# Designing a minibinder against an Asgard CdvA-like protein

The target is a CdvA-like coiled-coil domain-containing protein from the Asgard group.

Target sequence: MQELFGFGTDIREVKRVLKEVYYTARDPETKEKTKELVADVIRLEEKVETLQSLYNSSRNARRILKDYKAKAFLEKSGRALSRRSESYRDKHHQIPAAHLAKYRATLEDHVEDVSEEIDSWVSDIENLDTTPSPPS

Starting binder: SIIARLKRRRAIRLGERVLRKSLRHGVASDEDIAEIKSLIARAAAAAPSELDAIIDELERRMDRYYARLEQQ

Here is the predicted structure of the unmutated complex.
Amino acid sequence: MQELFGFGTDIREVKRVLKEVYYTARDPETKEKTKELVADVIRLEEKVETLQSLYNSSRNARRILKDYKAKAFLEKSGRALSRRSESYRDKHHQIPAAHLAKYRATLEDHVEDVSEEIDSWVSDIENLDTTPSPPS
Amino acid sequence: SIIARLKRRRAIRLGERVLRKSLRHGVASDEDIAEIKSLIARAAAAAPSELDAIIDELERRMDRYYARLEQQ
Repeated sequence: MQELFGFGTDIREVKRVLKEVYYTARDPETKEKTKELVADVIRLEEKVETLQSLYNSSRNARRILKDYKAKAFLEKSGRALSRRSESYRDKHHQIPAAHLAKYRATLEDHVEDVSEEIDSWVSDIENLDTTPSPPS
Repeated sequence: SIIARLKRRRAIRLGERVLRKSLRHGVASDEDIAEIKSLIARAAAAAPSELDAIIDELERRMDRYYARLEQQ
């Protein structure tokens, strides 16, 4: 059974890196916003687990995810999210807190994009599962 | 087919996301915005065989968005 190819590993790494920023941030806003971002990454991790379960148990899921090239999308996204989390952490140690928002915003936007894409895939799989099977 | 219908929906959703991001942060020219809107319109009307190419172009535009955002 095929797995989602390192995305889970990348997301766990993103979570670890962001928790480091949370633990070491002295600025209340940075600490609060990073905590919110950790929560978003945890929810993303949960979505990936759901997607993996569907992939393992549903032919329609495997069909949709193959057609959408979901494996390649997730592999690319995981590498980019990991890189962005490291950049945010590095900047957190190097520049004043007032200047961190744009680095955090890029990461927030990307987490949102991946989360939305996974949600849409799950929705499409569920729609196919509730539709009479087409001849194939 | 149901798969083609789902792929069209996905292309439109991706296009709308690219447009929303490009407008939110102001990193796209008026020409970029018009081109993204054109891709959305094409996704709504294209033959199923064209949807992969439209999705690929929208993904390249999302990559360009992030590259520009990171360069600010």

All structures and binding effects here are predictions from modelled interfaces, not measurements.

## 1. p.Arg10Gly and p.Arg17Gln

In the binder's first helix, Arg10 rests against target Tyr68 and pairs with Glu117, while Arg17 lies on target Asp113 and forms salt bridges with Glu116 and Glu117.

Replacing both seems to diminish predicted affinity sharply, so the starting binder remains the working design. The variant cannot be placed reliably on the target. Losing positive charge opposite an acidic surface is a plausible cause, and glycine may also destabilize the helix.

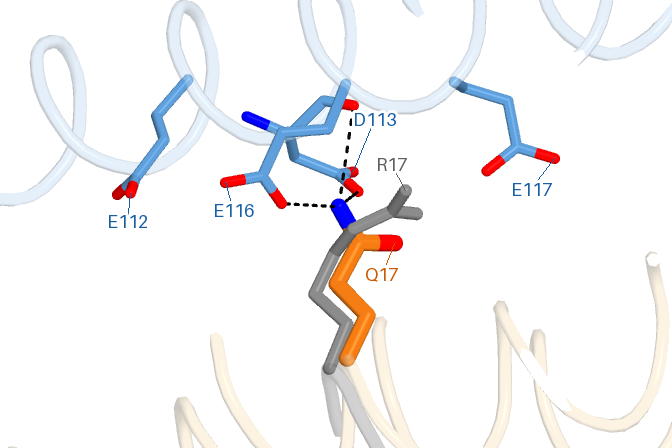
The p.Arg17Gln site beside target Glu112, Asp113, Glu116 and Glu117, with the old side chain gray, the new one orange and target residues blue. In every panel, a dashed line is a polar contact in that particular model; the discussion ignores those that don't recur across predictions.

## 2. p.Arg17Glu and p.Arg20Ser

Binder Arg17 shares target Glu116 with Arg20, one helical turn away.

Once these mutations are in place, the binder is predicted to bind more loosely, and they are dropped. Glu17 puts a negative charge near target Asp113, Glu116 and Glu117, and Ser20 finds no lasting partner. Repulsion probably compounds the loss of salt bridges.

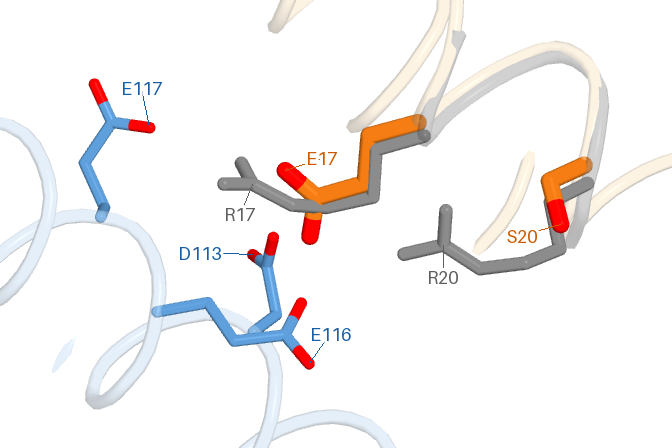
The p.Arg17Glu and p.Arg20Ser sites with target Asp113, Glu116 and Glu117.

## 3. p.Arg24Glu and p.His25Gln

Farther along the first helix, Arg24 pairs with target Asp109 and Glu112, and His25 hydrogen-bonds to Asp109.

This variant's affinity is estimated to be close to that of the working design, which is retained. Neither new residue keeps a stable contact. This end of the helix appears peripheral enough to tolerate even a charge reversal.

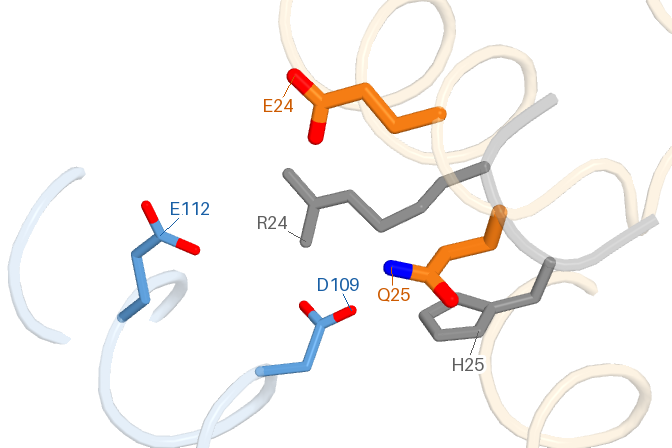
The p.Arg24Glu and p.His25Gln sites with target Asp109 and Glu112.

## 4. p.His25Lys and p.Leu58Gly

Binder His25 hydrogen-bonds to target Asp109, whereas Leu58, in the third helix, has no regular target partner.

The modelled complex is likely about as tight as before, and neither mutation is kept. Lys25 only grazes Asp109, and Gly58 stays off the interface. A positive charge evidently offers little unless it is positioned to pair.

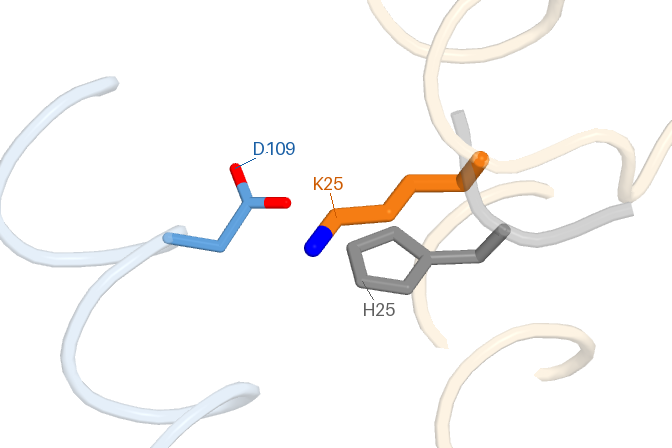
The p.His25Lys site with target Asp109.

## 5. p.Asp63Val and p.Gln72Tyr

Asp63, in the binder's third helix, forms a salt bridge with target Lys76. The terminal Gln72 makes a backbone hydrogen bond to target Lys102.

These mutations make for a worse predicted binder and are discarded. Val63 loses hold of the target, and Tyr72 merely brushes Lys102. Valine cannot pair with lysine and suits helices poorly, although either mutation could be responsible.

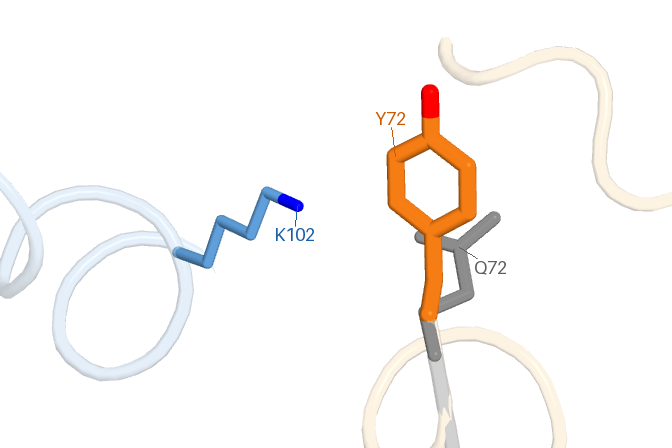
The p.Gln72Tyr site with target Lys102.

## 6. p.Met62Asn and p.Tyr65Arg

In the third helix, Met62 just reaches target Asp113, and Tyr65 hydrogen-bonds to target Asp109.

The computed binding call is a gain, and this variant becomes the working design. Asn62 hydrogen-bonds to Asp113, while Arg65 forms a salt bridge with Asp109, which binder Arg24 relinquishes. An amide donor and a cation both suit these carboxylates, so either or both may contribute.

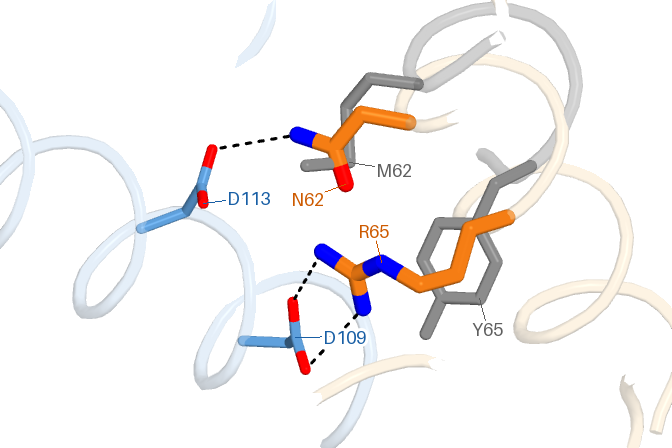
The p.Tyr65Arg and p.Met62Asn sites with target Asp109 and Asp113.

## 7. p.Arg17His and p.Arg24Leu

Binder Arg17 now pairs with target Asp113 and Glu117 and lies against Glu116. Arg24 pairs with target Glu112.

The mutations seem to diminish predicted affinity and are not kept. His17 hydrogen-bonds to Asp113 and Glu116, while Leu24 makes no persistent contact. Since position 24 tolerated glutamate, the likelier cause is histidine, which is shorter than arginine and mostly uncharged.

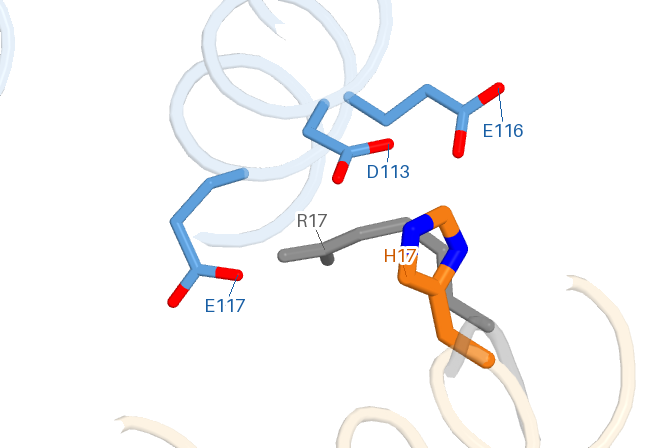
The p.Arg17His site with target Asp113, Glu116 and Glu117.

## 8. p.Leu6Thr and p.Arg65Asn

Leu6, early in the binder's first helix, leans on target Asp124. Arg65 pairs with target Asp109.

With both replaced, the binder is expected to bind much as before, and the working design stands. Thr6 preserves the contact with Asp124. Asn65 disengages, but binder Arg24 regains Asp109, which may compensate. Arg65 therefore appears dispensable here.

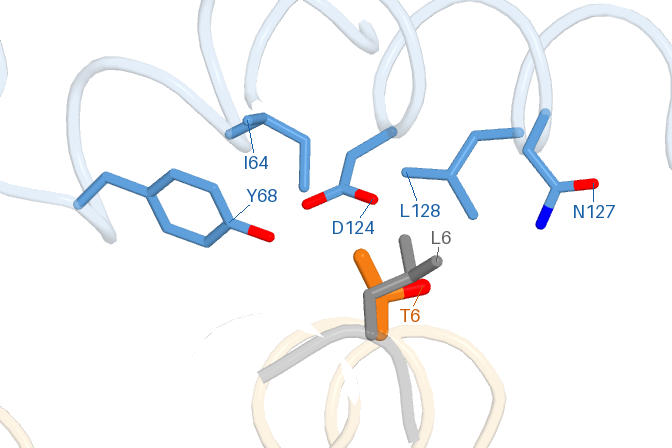
The p.Leu6Thr site with target Ile64, Tyr68, Asp124, Asn127 and Leu128.

## 9. p.Leu6Ala and p.Arg65Glu

The same binder residues are mutated: Leu6, against target Asp124, and Arg65, paired with target Asp109.

Affinity is estimated to be far lower than that of the working design, which is retained. Ala6 still touches Asp124 and makes a backbone hydrogen bond to target Tyr68. Glu65 has no lasting partner, and binder Lys21 loses its salt bridge to Asp109. Given that neutral asparagine was tolerated, negative charge at position 65 is a likely liability, though the smaller residue at position 6 may also matter.

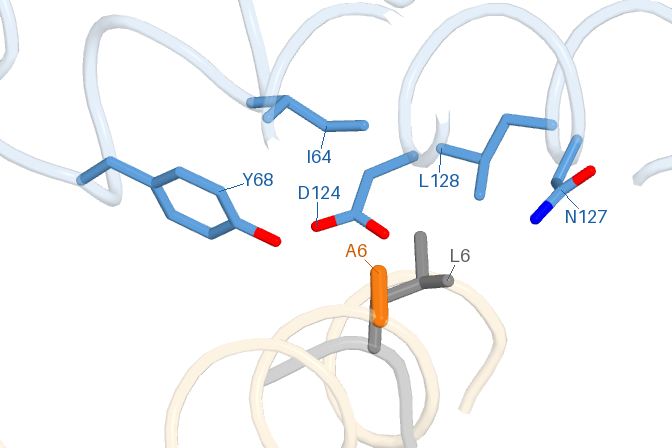
The p.Leu6Ala site with target Ile64, Tyr68, Asp124, Asn127 and Leu128.

## 10. p.Ile3Val and p.Lys21Gln

In the first helix, Ile3 lightly touches target Arg63, Ile64, Asp67 and Leu128. Lys21 pairs with target Asp109 and Glu112 and rests on Asp113.

The modelled complex is likely looser, so the variant is set aside. Val3 grazes only Arg63. Gln21 hydrogen-bonds to Glu112 and the backbone of Asp109, but these neutral bonds probably cannot replace lysine's salt bridges.

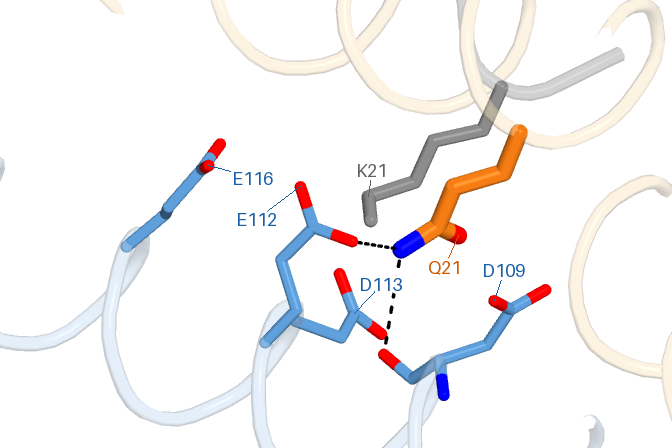
The p.Lys21Gln site with target Asp109, Glu112, Asp113 and Glu116.

## 11. p.Arg17Trp and p.Arg24Asp

Binder Arg17 forms salt bridges with target Asp113 and Glu117, as Arg24 does with Glu112.

The mutations make for a much worse predicted binder and are abandoned. Trp17 spreads across target Glu112, Asp113 and Glu116 and hydrogen-bonds to Asp113, while Asp24 has no stable contact. Aromatic bulk appears a poor substitute for charge here, and aspartate may add unfavorable electrostatics.

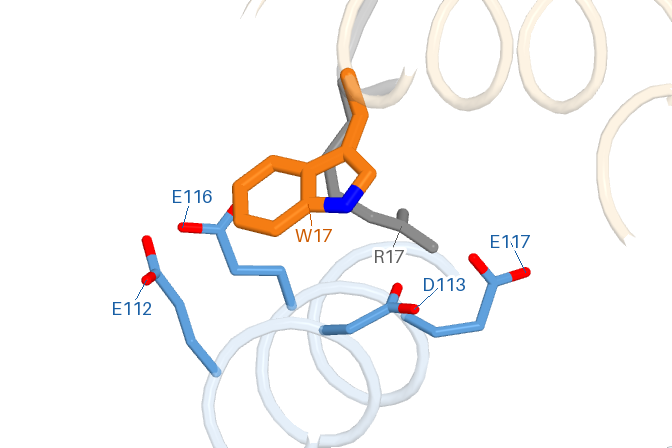
The p.Arg17Trp site with target Glu112, Asp113, Glu116 and Glu117.

## 12. p.Arg13Ala and p.Leu14Ile

Midway along the first helix, Arg13 hydrogen-bonds to target Ser120 and pairs with Asp124. Leu14 skims target Glu117.

The computed call is essentially no change, and the working design stays. Ala13 scarcely reaches Ser120, while Ile14 settles against Glu117. Either the new packing offsets the loss, or Arg13 contributes less than its contacts suggest.

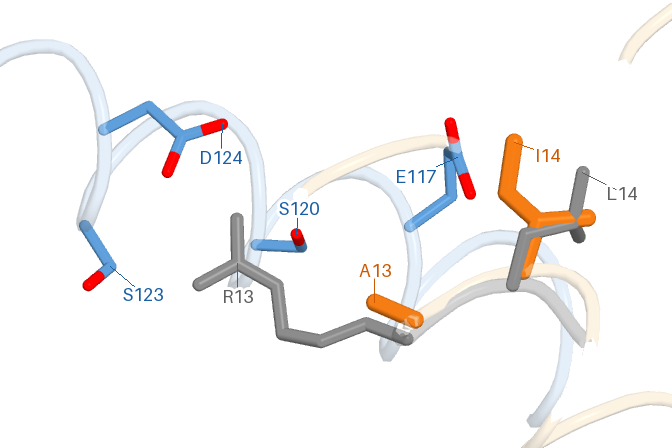
The p.Arg13Ala and p.Leu14Ile sites with target Glu117, Ser120, Ser123 and Asp124.

## 13. p.Arg61Ala and p.Tyr66Arg

In the third helix, Arg61 has no consistent target contact. Tyr66 lies against target Arg84, Asp109 and His110 and hydrogen-bonds to Asp113.

The pair seems to enhance predicted affinity and is carried into the working design. Arg66 keeps the His110 contact and forms a salt bridge with Asp113, which may outweigh its proximity to the positive target Arg84. Ala61 remains off the interface, but could help by favoring the helix.

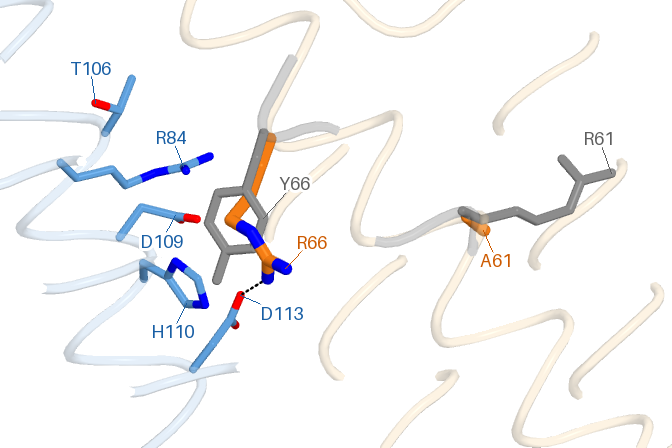
The p.Tyr66Arg and p.Arg61Ala sites with target Arg84, Thr106, Asp109, His110 and Asp113.

## 14. p.His25Gln and p.Arg66Tyr

Binder His25 now only brushes target Asp109. Arg66 sits on target His110, near Arg84, and pairs with Asp113.

Once both are replaced, the binder is predicted to bind about as before, so the working design is unchanged. Gln25 hydrogen-bonds to Asp109. Tyr66 nestles against target Arg84, Thr106 and His110 and hydrogen-bonds to Asp113. Tyrosine thus looks serviceable, which cautions against crediting the previous gain to Arg66 alone.

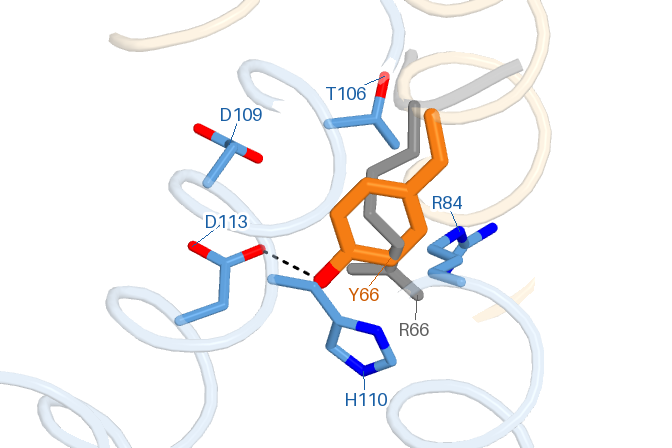
The p.Arg66Tyr site with target Arg84, Thr106, Asp109, His110 and Asp113.

## 15. p.Ile2Leu and p.Lys21Tyr

Binder Ile2 rests on target Leu128, and Lys21 forms salt bridges with target Asp109, Glu112 and Asp113.

Affinity is estimated to be lower than that of the working design, and the mutations are dropped. Leu2 keeps Leu128 and also reaches target Thr131. Tyr21 lies on Glu112 and Asp113 and hydrogen-bonds to target Glu116. As with glutamine at this position, the missing charge is the likelier cause.

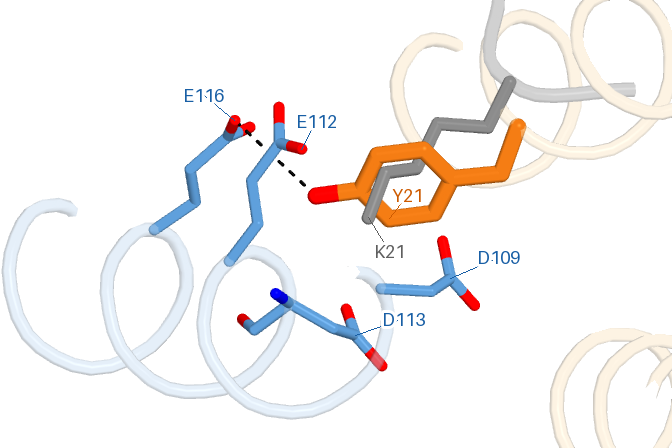
The p.Lys21Tyr site with target Asp109, Glu112, Asp113 and Glu116.

## 16. p.Ile3Asn and p.Arg66Tyr

Binder Ile3 now packs against target Arg63, while Arg66 contacts target His110 and pairs with Asp113.

The modelled complex is likely looser, and the working design is retained. Asn3 disengages. Tyr66 hydrogen-bonds to Asp113, but binder Lys21 and Arg65 lose their salt bridges to it. Because Tyr66 was tolerated alongside Gln25, suspicion falls on the lost nonpolar packing at position 3, though that mutation is not isolated.

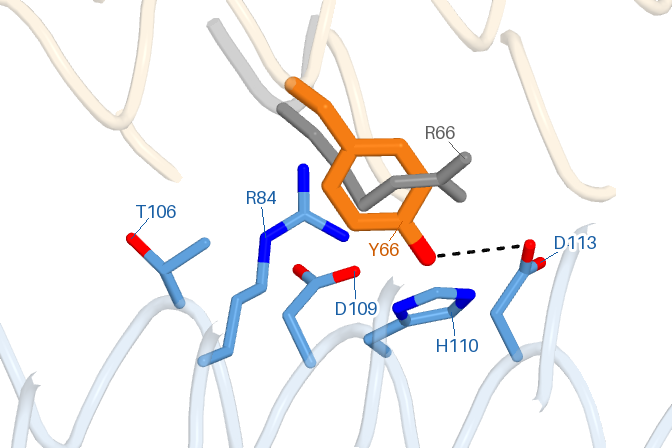
The p.Arg66Tyr site with target Arg84, Thr106, Asp109, His110 and Asp113.

## What the target wants from a binder

The best design is variant 13, carrying p.Arg61Ala, p.Met62Asn, p.Tyr65Arg and p.Tyr66Arg. It is predicted to bind far better than the starting binder, with a confidently modelled interface.

Final binder: SIIARLKRRRAIRLGERVLRKSLRHGVASDEDIAEIKSLIARAAAAAPSELDAIIDELERANDRRRARLEQQ

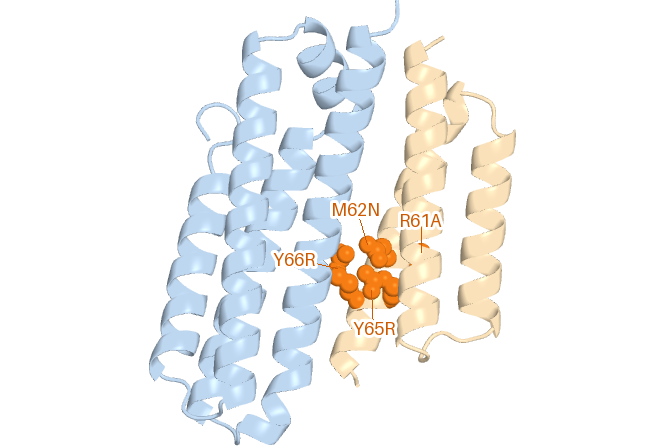
The final complex, with the target pale blue, the binder pale orange and side chains that differ from the start as orange spheres.

The predictions favor long, positive side chains facing the target's acidic stripe of Asp109, Glu112, Asp113, Glu116 and Glu117. Binder Arg17 and Lys21 have the strongest support: every variant replacing either is predicted to bind worse, although each carries a second mutation. Binder Arg10 and Arg20 pair with the same stripe and are worth keeping.

On the binder's third helix, the predictions favor a hydrogen-bond donor such as asparagine at position 62, arginine or a neutral polar residue at 65, and arginine or tyrosine at 66. Negative charge belongs opposite the target's basic residues, where binder Asp63 meets Lys76 and Glu70 meets Arg84. Near the binder's N-terminus, isoleucine seems preferred at position 3, against target Arg63. Binder positions 13, 24 and 25 appear more forgiving.

The changes to avoid are acidic residues at binder positions 17 and 65, and neutral or aromatic replacements at 17 and 21, even when they form new hydrogen bonds.